Our target was the anti-sigma factor antagonist from the Bacteroidota/Chlorobiota group.

Target sequence: MHNPSVMSFSVEPLNAETVVIRVGKALDFRNAAEFKAICQEQVQNGVRNFILDFSETGILDSTGLGAIFSLYRQVSPRNGQVVFASVSRPVQVVVQLTRTYKVFRQFPTVEAAQEALQQT

Starting minibinder: SEDEADRVYLDALYYIFSGDFERADRILSEADRLNLPILRELREYVRRMRERIRRAAGGEEAARLRKAYARDALAALREIREKLERRERRQ

Predicted starting complex, target first:
Amino acid sequence: MHNPSVMSFSVEPLNAETVVIRVGKALDFRNAAEFKAICQEQVQNGVRNFILDFSETGILDSTGLGAIFSLYRQVSPRNGQVVFASVSRPVQVVVQLTRTYKVFRQFPTVEAAQEALQQT
Amino acid sequence: SEDEADRVYLDALYYIFSGDFERADRILSEADRLNLPILRELREYVRRMRERIRRAAGGEEAARLRKAYARDALAALREIREKLERRERRQ
């Protein structure tokens, strides 16, 4: 008996305005509400930039992507960004299908994303 | 503008993925003058989903349909894009 929806997200602060969210194995209808709650807490604490680490992620569905859009809609008016790092092949399929690469910049590593965000 | 088209598209997807087909339809209708095939196909899809939800026997069925259509939205988008790609190849 395994609960297919049990995933944990980790938050690593980089500075007062930027965090890395390690998405883990899935972001989908089972855990999207938890993702939104974690991100909302960070936004309330002044975070504007989110690096989403997809290195271990095998599932992204419409509900999960909707949660990412919700985050984008919260931070974009405050000149914040949501960027993707280490995008796995399954996640890339979703990004290409939805054409969301036009909004969510992609970086090969979290370190590359960190460096790019520091120069803005 | 292209930035406007992108914002409309992403806002519509947000509402579709949320099951809010009424707001998706409103956003897409307000952008009708952009005359972009992807936005027109999305609006056609949204209007079909709204009609099916309107025909539901009651509020509980309507709520179930909204969730089902929201979860199926990626597959629907895949079908739309395949349709548009076939039209481009035919000339």

Nothing here was measured at the bench: every structure and every effect on binding was a model's prediction.

## Design 1: positions 10 and 81

With L10I and R81K, the binder was expected to bind less tightly than the starting design, which remained our baseline. On the binder's first helix, Ile10 lay against the target's Phe69 and Val103, just as leucine had. The visible change came on the fourth helix. There, Arg81 had hydrogen-bonded to the backbone of target Leu97 and rested against Leu97 and Arg99, whereas the shorter lysine only grazed Gln96 and Leu97. That lost bond was a plausible cause, although the two mutations were not separated.

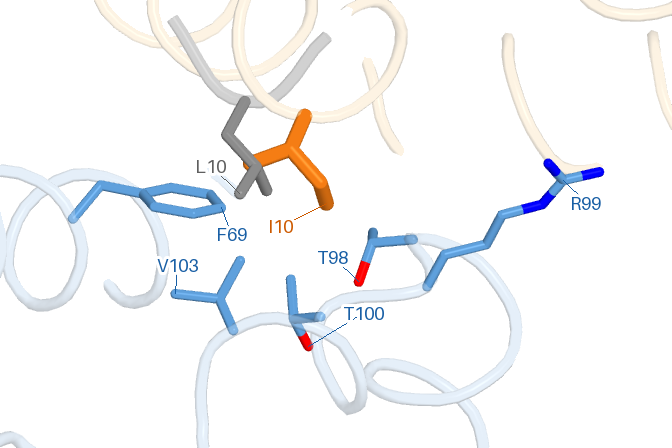
L10I near target Phe69, Thr100 and Val103, with the old side chain in gray, the new one in orange and target residues in blue. In every panel, a dashed line is a polar contact in that particular model; some don't hold up in repeat predictions, and the text doesn't count them.

## Design 2: position 17

With F17Y in place, predicted binding was far weaker than for the baseline. The binder's Phe17, on the first helix, sat against target Ser62, Leu65, Gly66 and Phe69, and tyrosine touched the same residues. So the contacts alone did not explain the drop. Perhaps this snug, largely nonpolar site had neither room nor a partner for the added hydroxyl.

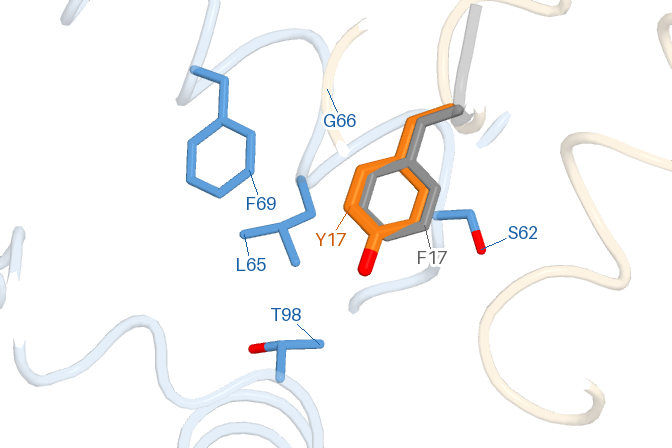
F17Y beside target Ser62, Leu65, Gly66 and Phe69.

## Design 3: positions 17 and 74

Engineered into the baseline, F17N and L74T were predicted to loosen binding greatly. The variant could not be placed reliably on the target, so we had only the old contacts to go on. Binder Phe17 had covered the patch around target Leu65, while Leu74, on the fourth helix, had met target Asp61, Ser62, Val94 and Leu97. Both replacements were smaller and more polar, and together they probably removed much of the hydrophobic contact.

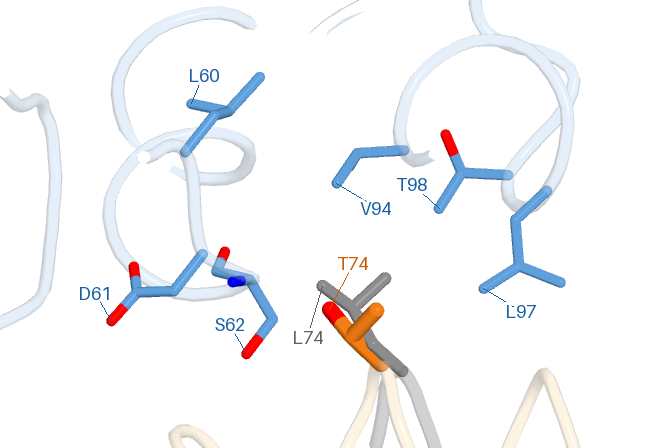
L74T with target Asp61, Ser62, Val94 and Leu97.

## Design 4: positions 14 and 44

With Y14G and E44R, the binder was expected to bind more tightly, and this design became the baseline. The binder's Tyr14 had leaned on target Phe69, Ser70 and Arg73, while glycine merely brushed Phe69 and Arg73. Now look at the neighbors: binder Tyr15 settled against target Arg73, and binder Phe17 reached target Thr98. Removing the ring may have let the first helix seat better. Position 44, on the third helix, had no lasting contact with the target before or after, but we could not exclude a contribution from its charge reversal.

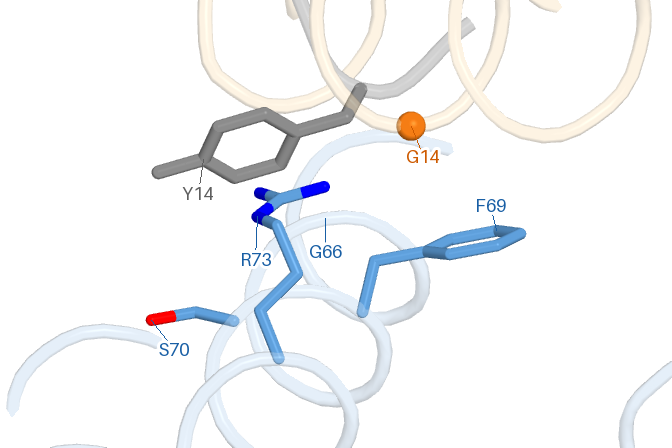
Y14G facing target Gly66, Phe69, Ser70 and Arg73.

## Design 5: position 14

With G14L in place, computed binding was much weaker than for the baseline. Leucine pressed on target Phe69, which glycine had hardly reached, and binder Asp11 formed a salt bridge with target Arg73. In exchange, binder Tyr15 came off Arg73, binder Phe17 came off Phe69, and binder Arg71 lost its backbone hydrogen bond to target Ser62. As tyrosine may have done earlier, leucine seemed to make its own contact at the expense of the surrounding fit.

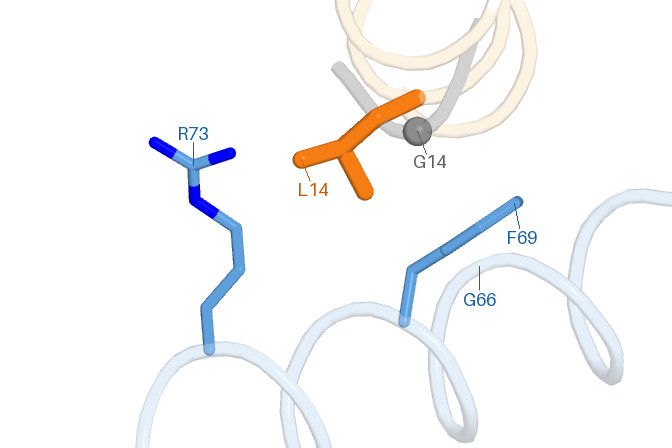
G14L next to target Gly66, Phe69 and Arg73.

## Design 6: positions 77 and 81

Introduced into the baseline, L77R and R81K were predicted to weaken binding sharply. No dependable binding position emerged. The binder's Leu77, on the fourth helix, had rested on target Leu97 and Thr98, and arginine would bring a charge onto that surface, not far from the target's own Arg99. Lysine at binder position 81 had already failed to keep the bond to the Leu97 backbone in the first design. Either mutation could have contributed.

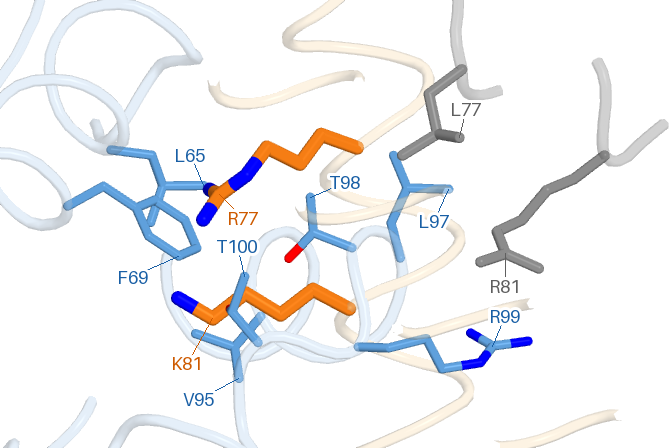
L77R and R81K, laid onto the earlier design's pose, near target Leu97, Thr98 and Arg99.

## Design 7: positions 9 and 17

With Y9W and F17Y, the binder was expected to bind far less tightly, and its placement on the target was uncertain. The binder's Tyr9, on the first helix, had hydrogen-bonded to the backbone of target Thr98 and lain against Thr98 and Arg99. Tryptophan is bulkier and lacks that hydroxyl. But remember that F17Y had been costly by itself, so this design told us little about tryptophan.

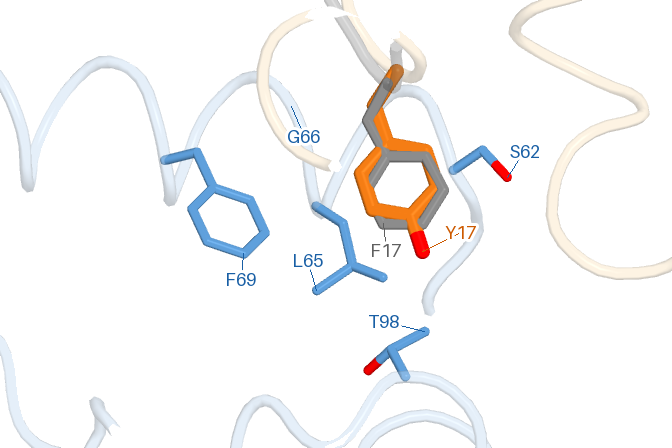
F17Y with target Ser62, Leu65, Phe69 and Thr98.

## Design 8: position 81

With R81H in place, modelled binding was far weaker than for the baseline. Histidine still touched target Arg99 but lost the hydrogen bond to the Leu97 backbone. The first helix rearranged its contacts too: binder Leu10 and Leu13 picked up target Phe69, while binder Asp6 left target Lys102. Notice that the mutation removed a positive charge close to Arg99, which might have sounded helpful. Arginine's long reach to the backbone apparently mattered more than that repulsion.

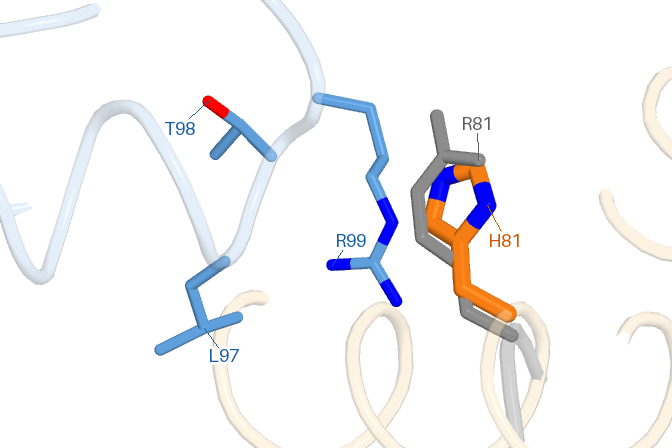
R81H by target Leu97, Thr98 and Arg99, with the old binder laid onto the new pose.

## Design 9: position 9

Built into the baseline, the Y9I mutation was predicted to loosen binding greatly. Isoleucine made no consistent contact with the target, so tyrosine's bond to the Thr98 backbone and its packing on Thr98 and Arg99 both disappeared. Binder Leu10 gained target Phe69, but binder Arg71 lost its backbone bond to target Ser62. This single mutation suggested that position 9 needed both length and a hydrogen-bonding tip.

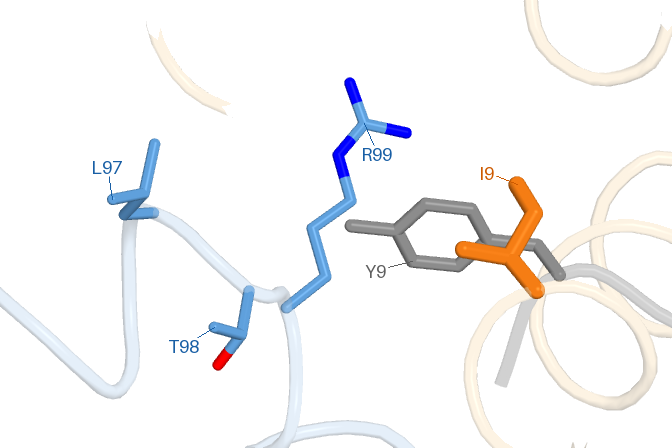
Y9I opposite target Leu97, Thr98 and Arg99.

## Design 10: position 81

With R81Y, the binder was expected to bind less tightly, though the drop was smaller than with histidine. Tyrosine also lay against target Arg99 without bonding to the Leu97 backbone. Binder Leu10 gained target Phe69, while binder Leu13 lost target Thr98 and binder Leu77 lost Leu97. Lysine, histidine and tyrosine had now all missed the bond that arginine made, which pointed to arginine's length and hydrogen-bonding geometry as the useful features.

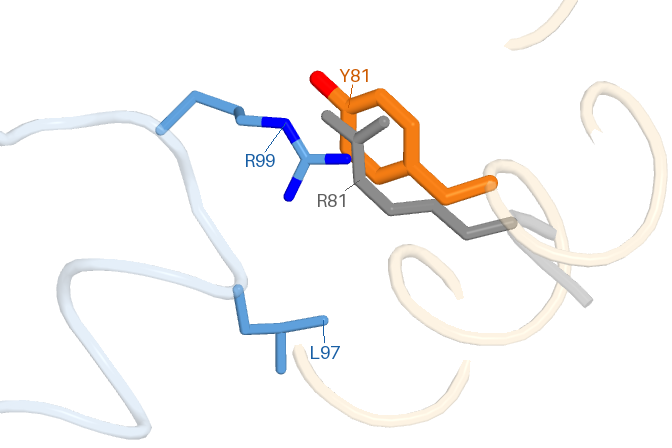
R81Y alongside target Leu97 and Arg99.

## Design 11: positions 13 and 77

With L13M and L77M in place, predicted binding fell far below that of the baseline. On the binder's first helix, Met13 kept leucine's contact with target Thr98. Met77, however, no longer held on to target Leu97 and Thr98, and the nearby binder Arg81 lost its bond to the Leu97 backbone. The contacts made position 77 the likelier cause, though it was not changed alone. A flexible methionine may have supported this region less well than a branched leucine.

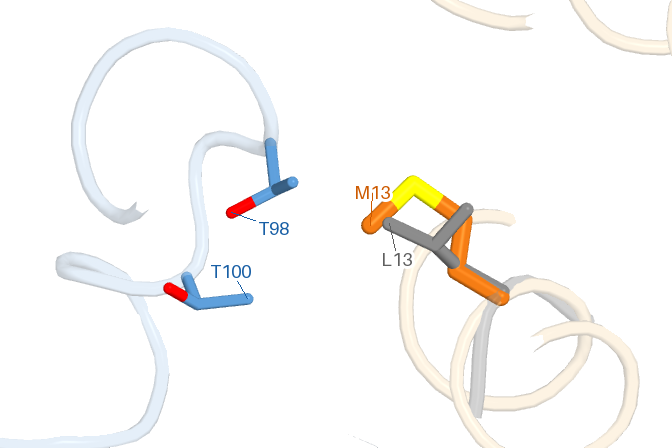
L13M near target Thr98 and Thr100.

## Design 12: positions 10 and 18

Added to the baseline, L10A and S18T were predicted to loosen binding. The binder's Leu10 had nestled against target Thr100 and Val103, and alanine only skimmed that area. Further along the first helix, Ser18 had scarcely touched target Gly66, whereas threonine rested on it and hydrogen-bonded to target Arg73. Binder Leu74 also gained a backbone bond to target Ser62, and binder Arg81 shifted its packing from target Arg99 to Leu97. The new bonds apparently did not make up for the lost hydrophobic bulk.

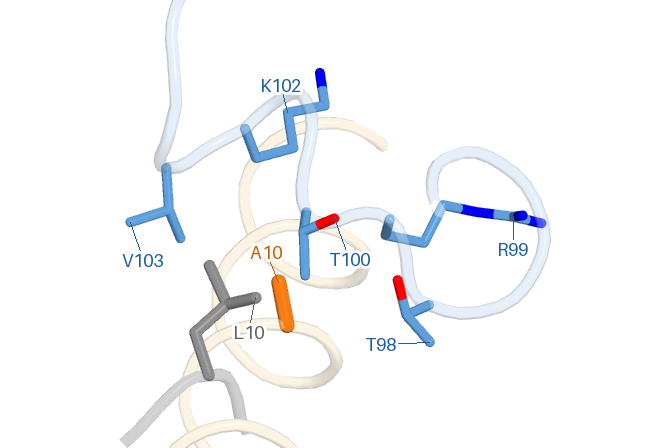
L10A with target Thr98, Arg99, Thr100 and Val103.

## Design 13: position 10

With L10F, the binder was expected to bind more tightly, and we had a new baseline. Phenylalanine kept leucine's contacts with target Thr100 and Val103 and extended to Phe69, Arg99 and Lys102. Some neighboring packing gave way: binder Asp6 on Lys102, binder Tyr9 on Arg99, and binder Leu13 on target Thr98. Because this mutation came alone, we could credit it with the gain. The broad ring probably filled a hollow that leucine had only partly occupied.

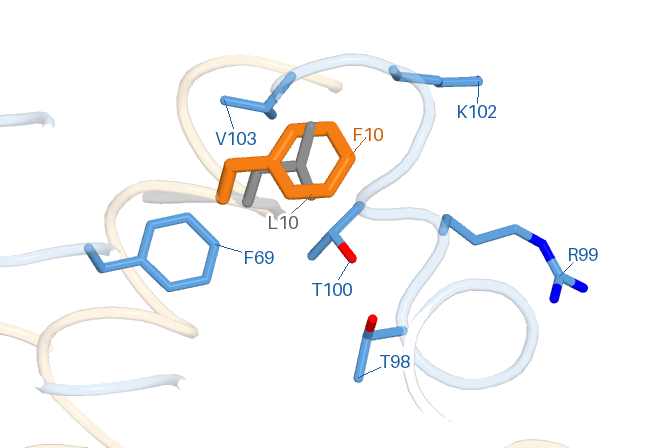
L10F among target Phe69, Arg99, Thr100, Lys102 and Val103.

## Design 14: positions 70 and 74

With A70N and L74W in place, computed binding was much weaker than for the baseline. The model found no convincing arrangement for the complex. On the fourth helix, binder Ala70 had made a backbone hydrogen bond to target Ser62, and binder Leu74 had sat between Ser62, Asp61, Val94 and Leu97. Enlarging both side chains may have crowded this close approach, but we could not tell which mattered more.

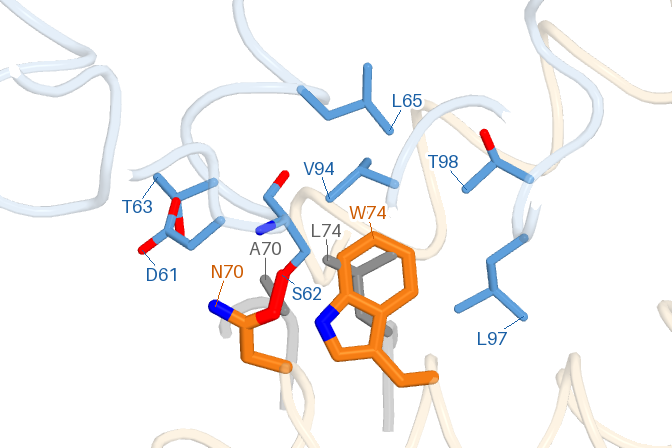
L74W and A70N by target Asp61, Ser62, Val94 and Leu97.

## Design 15: positions 73 and 74

Engineered into the baseline, A73G and L74F were predicted to tighten binding, and both were carried forward. The binder's position 73 just grazed target Ser62, whether it was alanine or glycine. Binder Phe74 retained leucine's contacts with target Asp61, Ser62, Val94 and Leu97, and added Leu65 and Thr98. Fuller coverage of this mostly nonpolar site was the natural explanation, although the glycine may have helped to accommodate the ring.

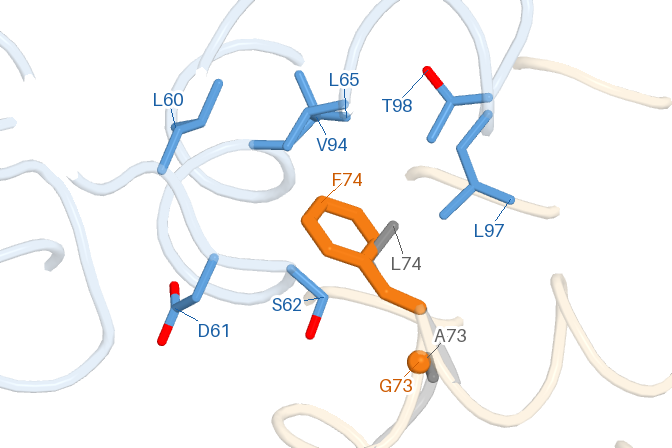
L74F and A73G with target Asp61, Ser62, Leu65, Val94, Leu97 and Thr98.

## Design 16: position 17

With F17H, the binder was expected to bind far less tightly. Histidine kept the contacts with target Ser62 and Leu65 but fell short of Thr98, and binder Arg71 lost its backbone bond to Ser62. Put this beside the tyrosine result. One ring was smaller than phenylalanine and the other larger, but both were more polar, suggesting that this site preferred a purely hydrocarbon ring.

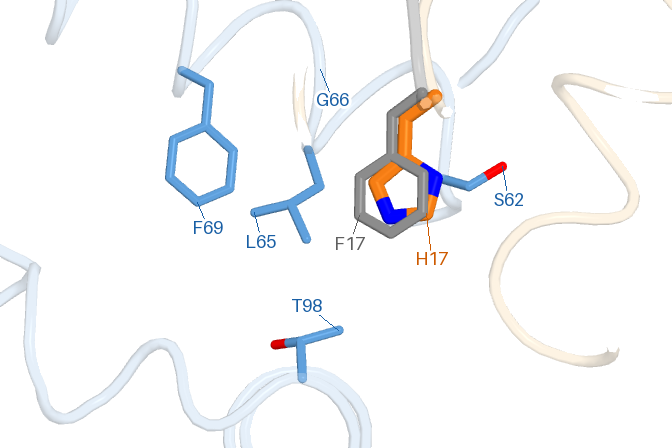
F17H beside target Ser62, Leu65 and Thr98.

## Design 17: position 15

With Y15F in place, predicted binding was about the same as for the baseline, which kept its tyrosine. Either ring at this position on the binder's first helix lay against target Arg73, as aromatic rings often do with arginine. The hydroxyl therefore seemed dispensable in this setting.

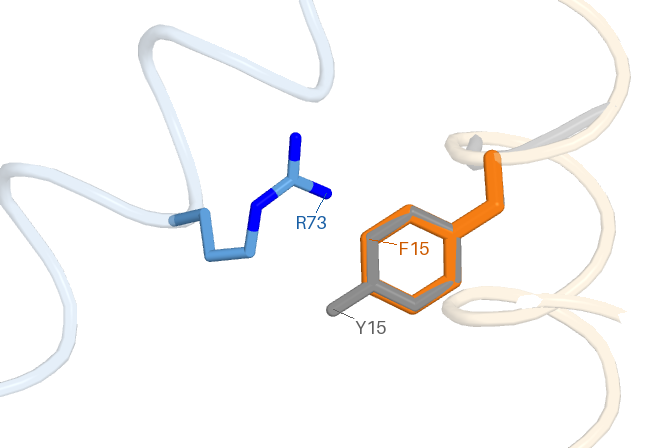
Y15F next to target Arg73.

## Design 18: positions 9 and 17

Introduced into the baseline, Y9H and F17Q were predicted to weaken binding severely, and no trustworthy complex was obtained. Histidine may have been too short to reproduce binder Tyr9's bond to the backbone of target Thr98. Glutamine offered a polar amide where binder Phe17 had covered target Ser62, Leu65 and Thr98. Each position had already been sensitive to mutation on its own, so both could have played a part.

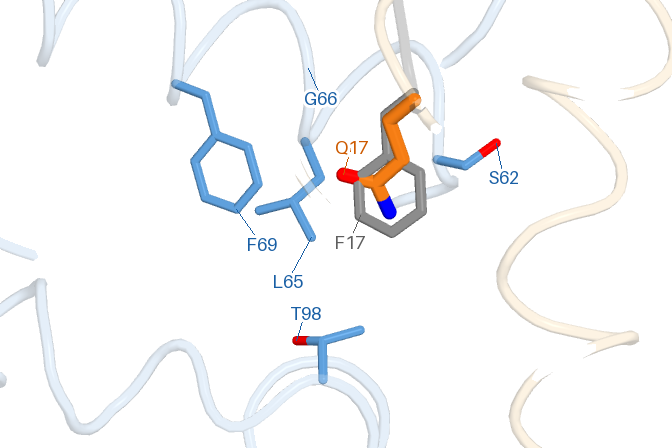
F17Q with target Ser62, Leu65 and Thr98.

## Design 19: positions 10 and 74

With F10Q and F74V, the binder was expected to bind far less tightly. Binder Gln10 hydrogen-bonded to the backbone of target Thr98 and Arg99, but of the ring's packing partners it kept only Val103. Binder Val74 touched just target Ser62, to which it made a backbone bond. Other contacts appeared, including a bond from binder Ser18 to the backbone of target Gly66, while binder Ala70 lost its bond to Ser62 and binder Leu77 left target Leu97. Once again, new hydrogen bonds seemed a poor trade for hydrophobic packing.

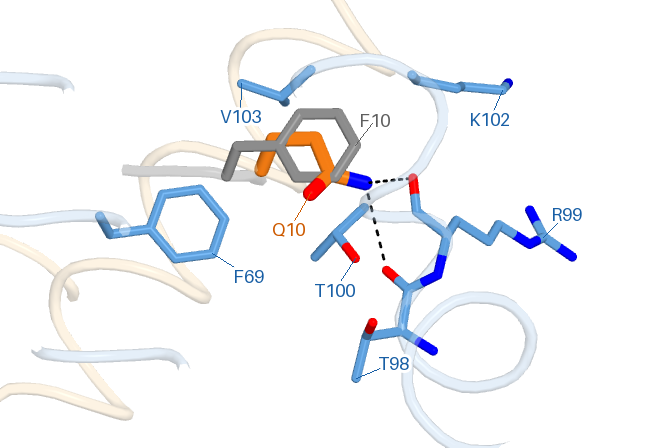
F10Q near target Thr98, Arg99 and Val103.

## What the predictions favored

The best binder overall was design 15, which carried L10F, Y14G, E44R, A73G and L74F. It was predicted to bind far more tightly than the starting design, with a confidently modelled interface.

Final sequence: SEDEADRVYFDALGYIFSGDFERADRILSEADRLNLPILRELRRYVRRMRERIRRAAGGEEAARLRKAYARDGFAALREIREKLERRERRQ

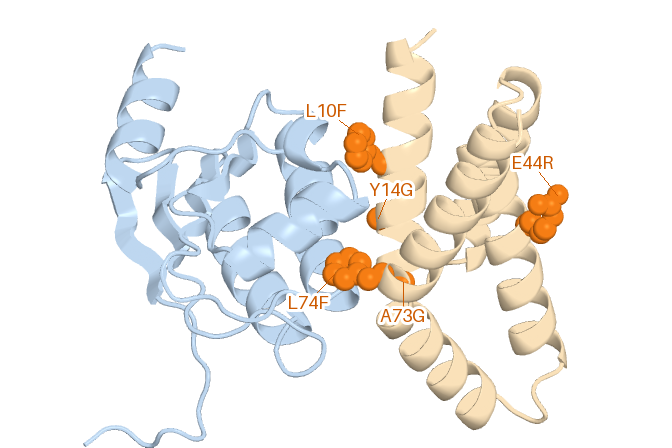
The final complex, with the target in pale blue, the binder in pale orange and the side chains that differ from the start as orange spheres.

So what did this target want? The predictions favored phenylalanine at three binder positions: 10, against target Phe69 and Val103 and the stretch from Arg99 to Lys102; 17, against target Ser62, Leu65 and Thr98; and 74, spanning target Asp61, Ser62, Leu65, Val94, Leu97 and Thr98. Leucine at binder position 77 completed the cover over Leu97 and Thr98. The evidence was most direct at 10 and 17, since 74 and 77 changed only alongside other mutations.

Around that core, the predictions favored long side chains that reached the target's backbone: binder Tyr9 to Thr98, and binder Arg81 to Leu97. The final model also held backbone bonds from binder Ala70 and Arg71 to target Ser62, and a salt bridge from binder Asp6 to target Lys102. Glycine was preferred at binder position 14, while either tyrosine or phenylalanine served at 15.

Finally, the predictions argued against polar rings at binder position 17, bulk at 14, and replacing Tyr9 or Arg81. Above all, designs that gave up hydrophobic packing fared worse in the model, even when they gained hydrogen bonds in return.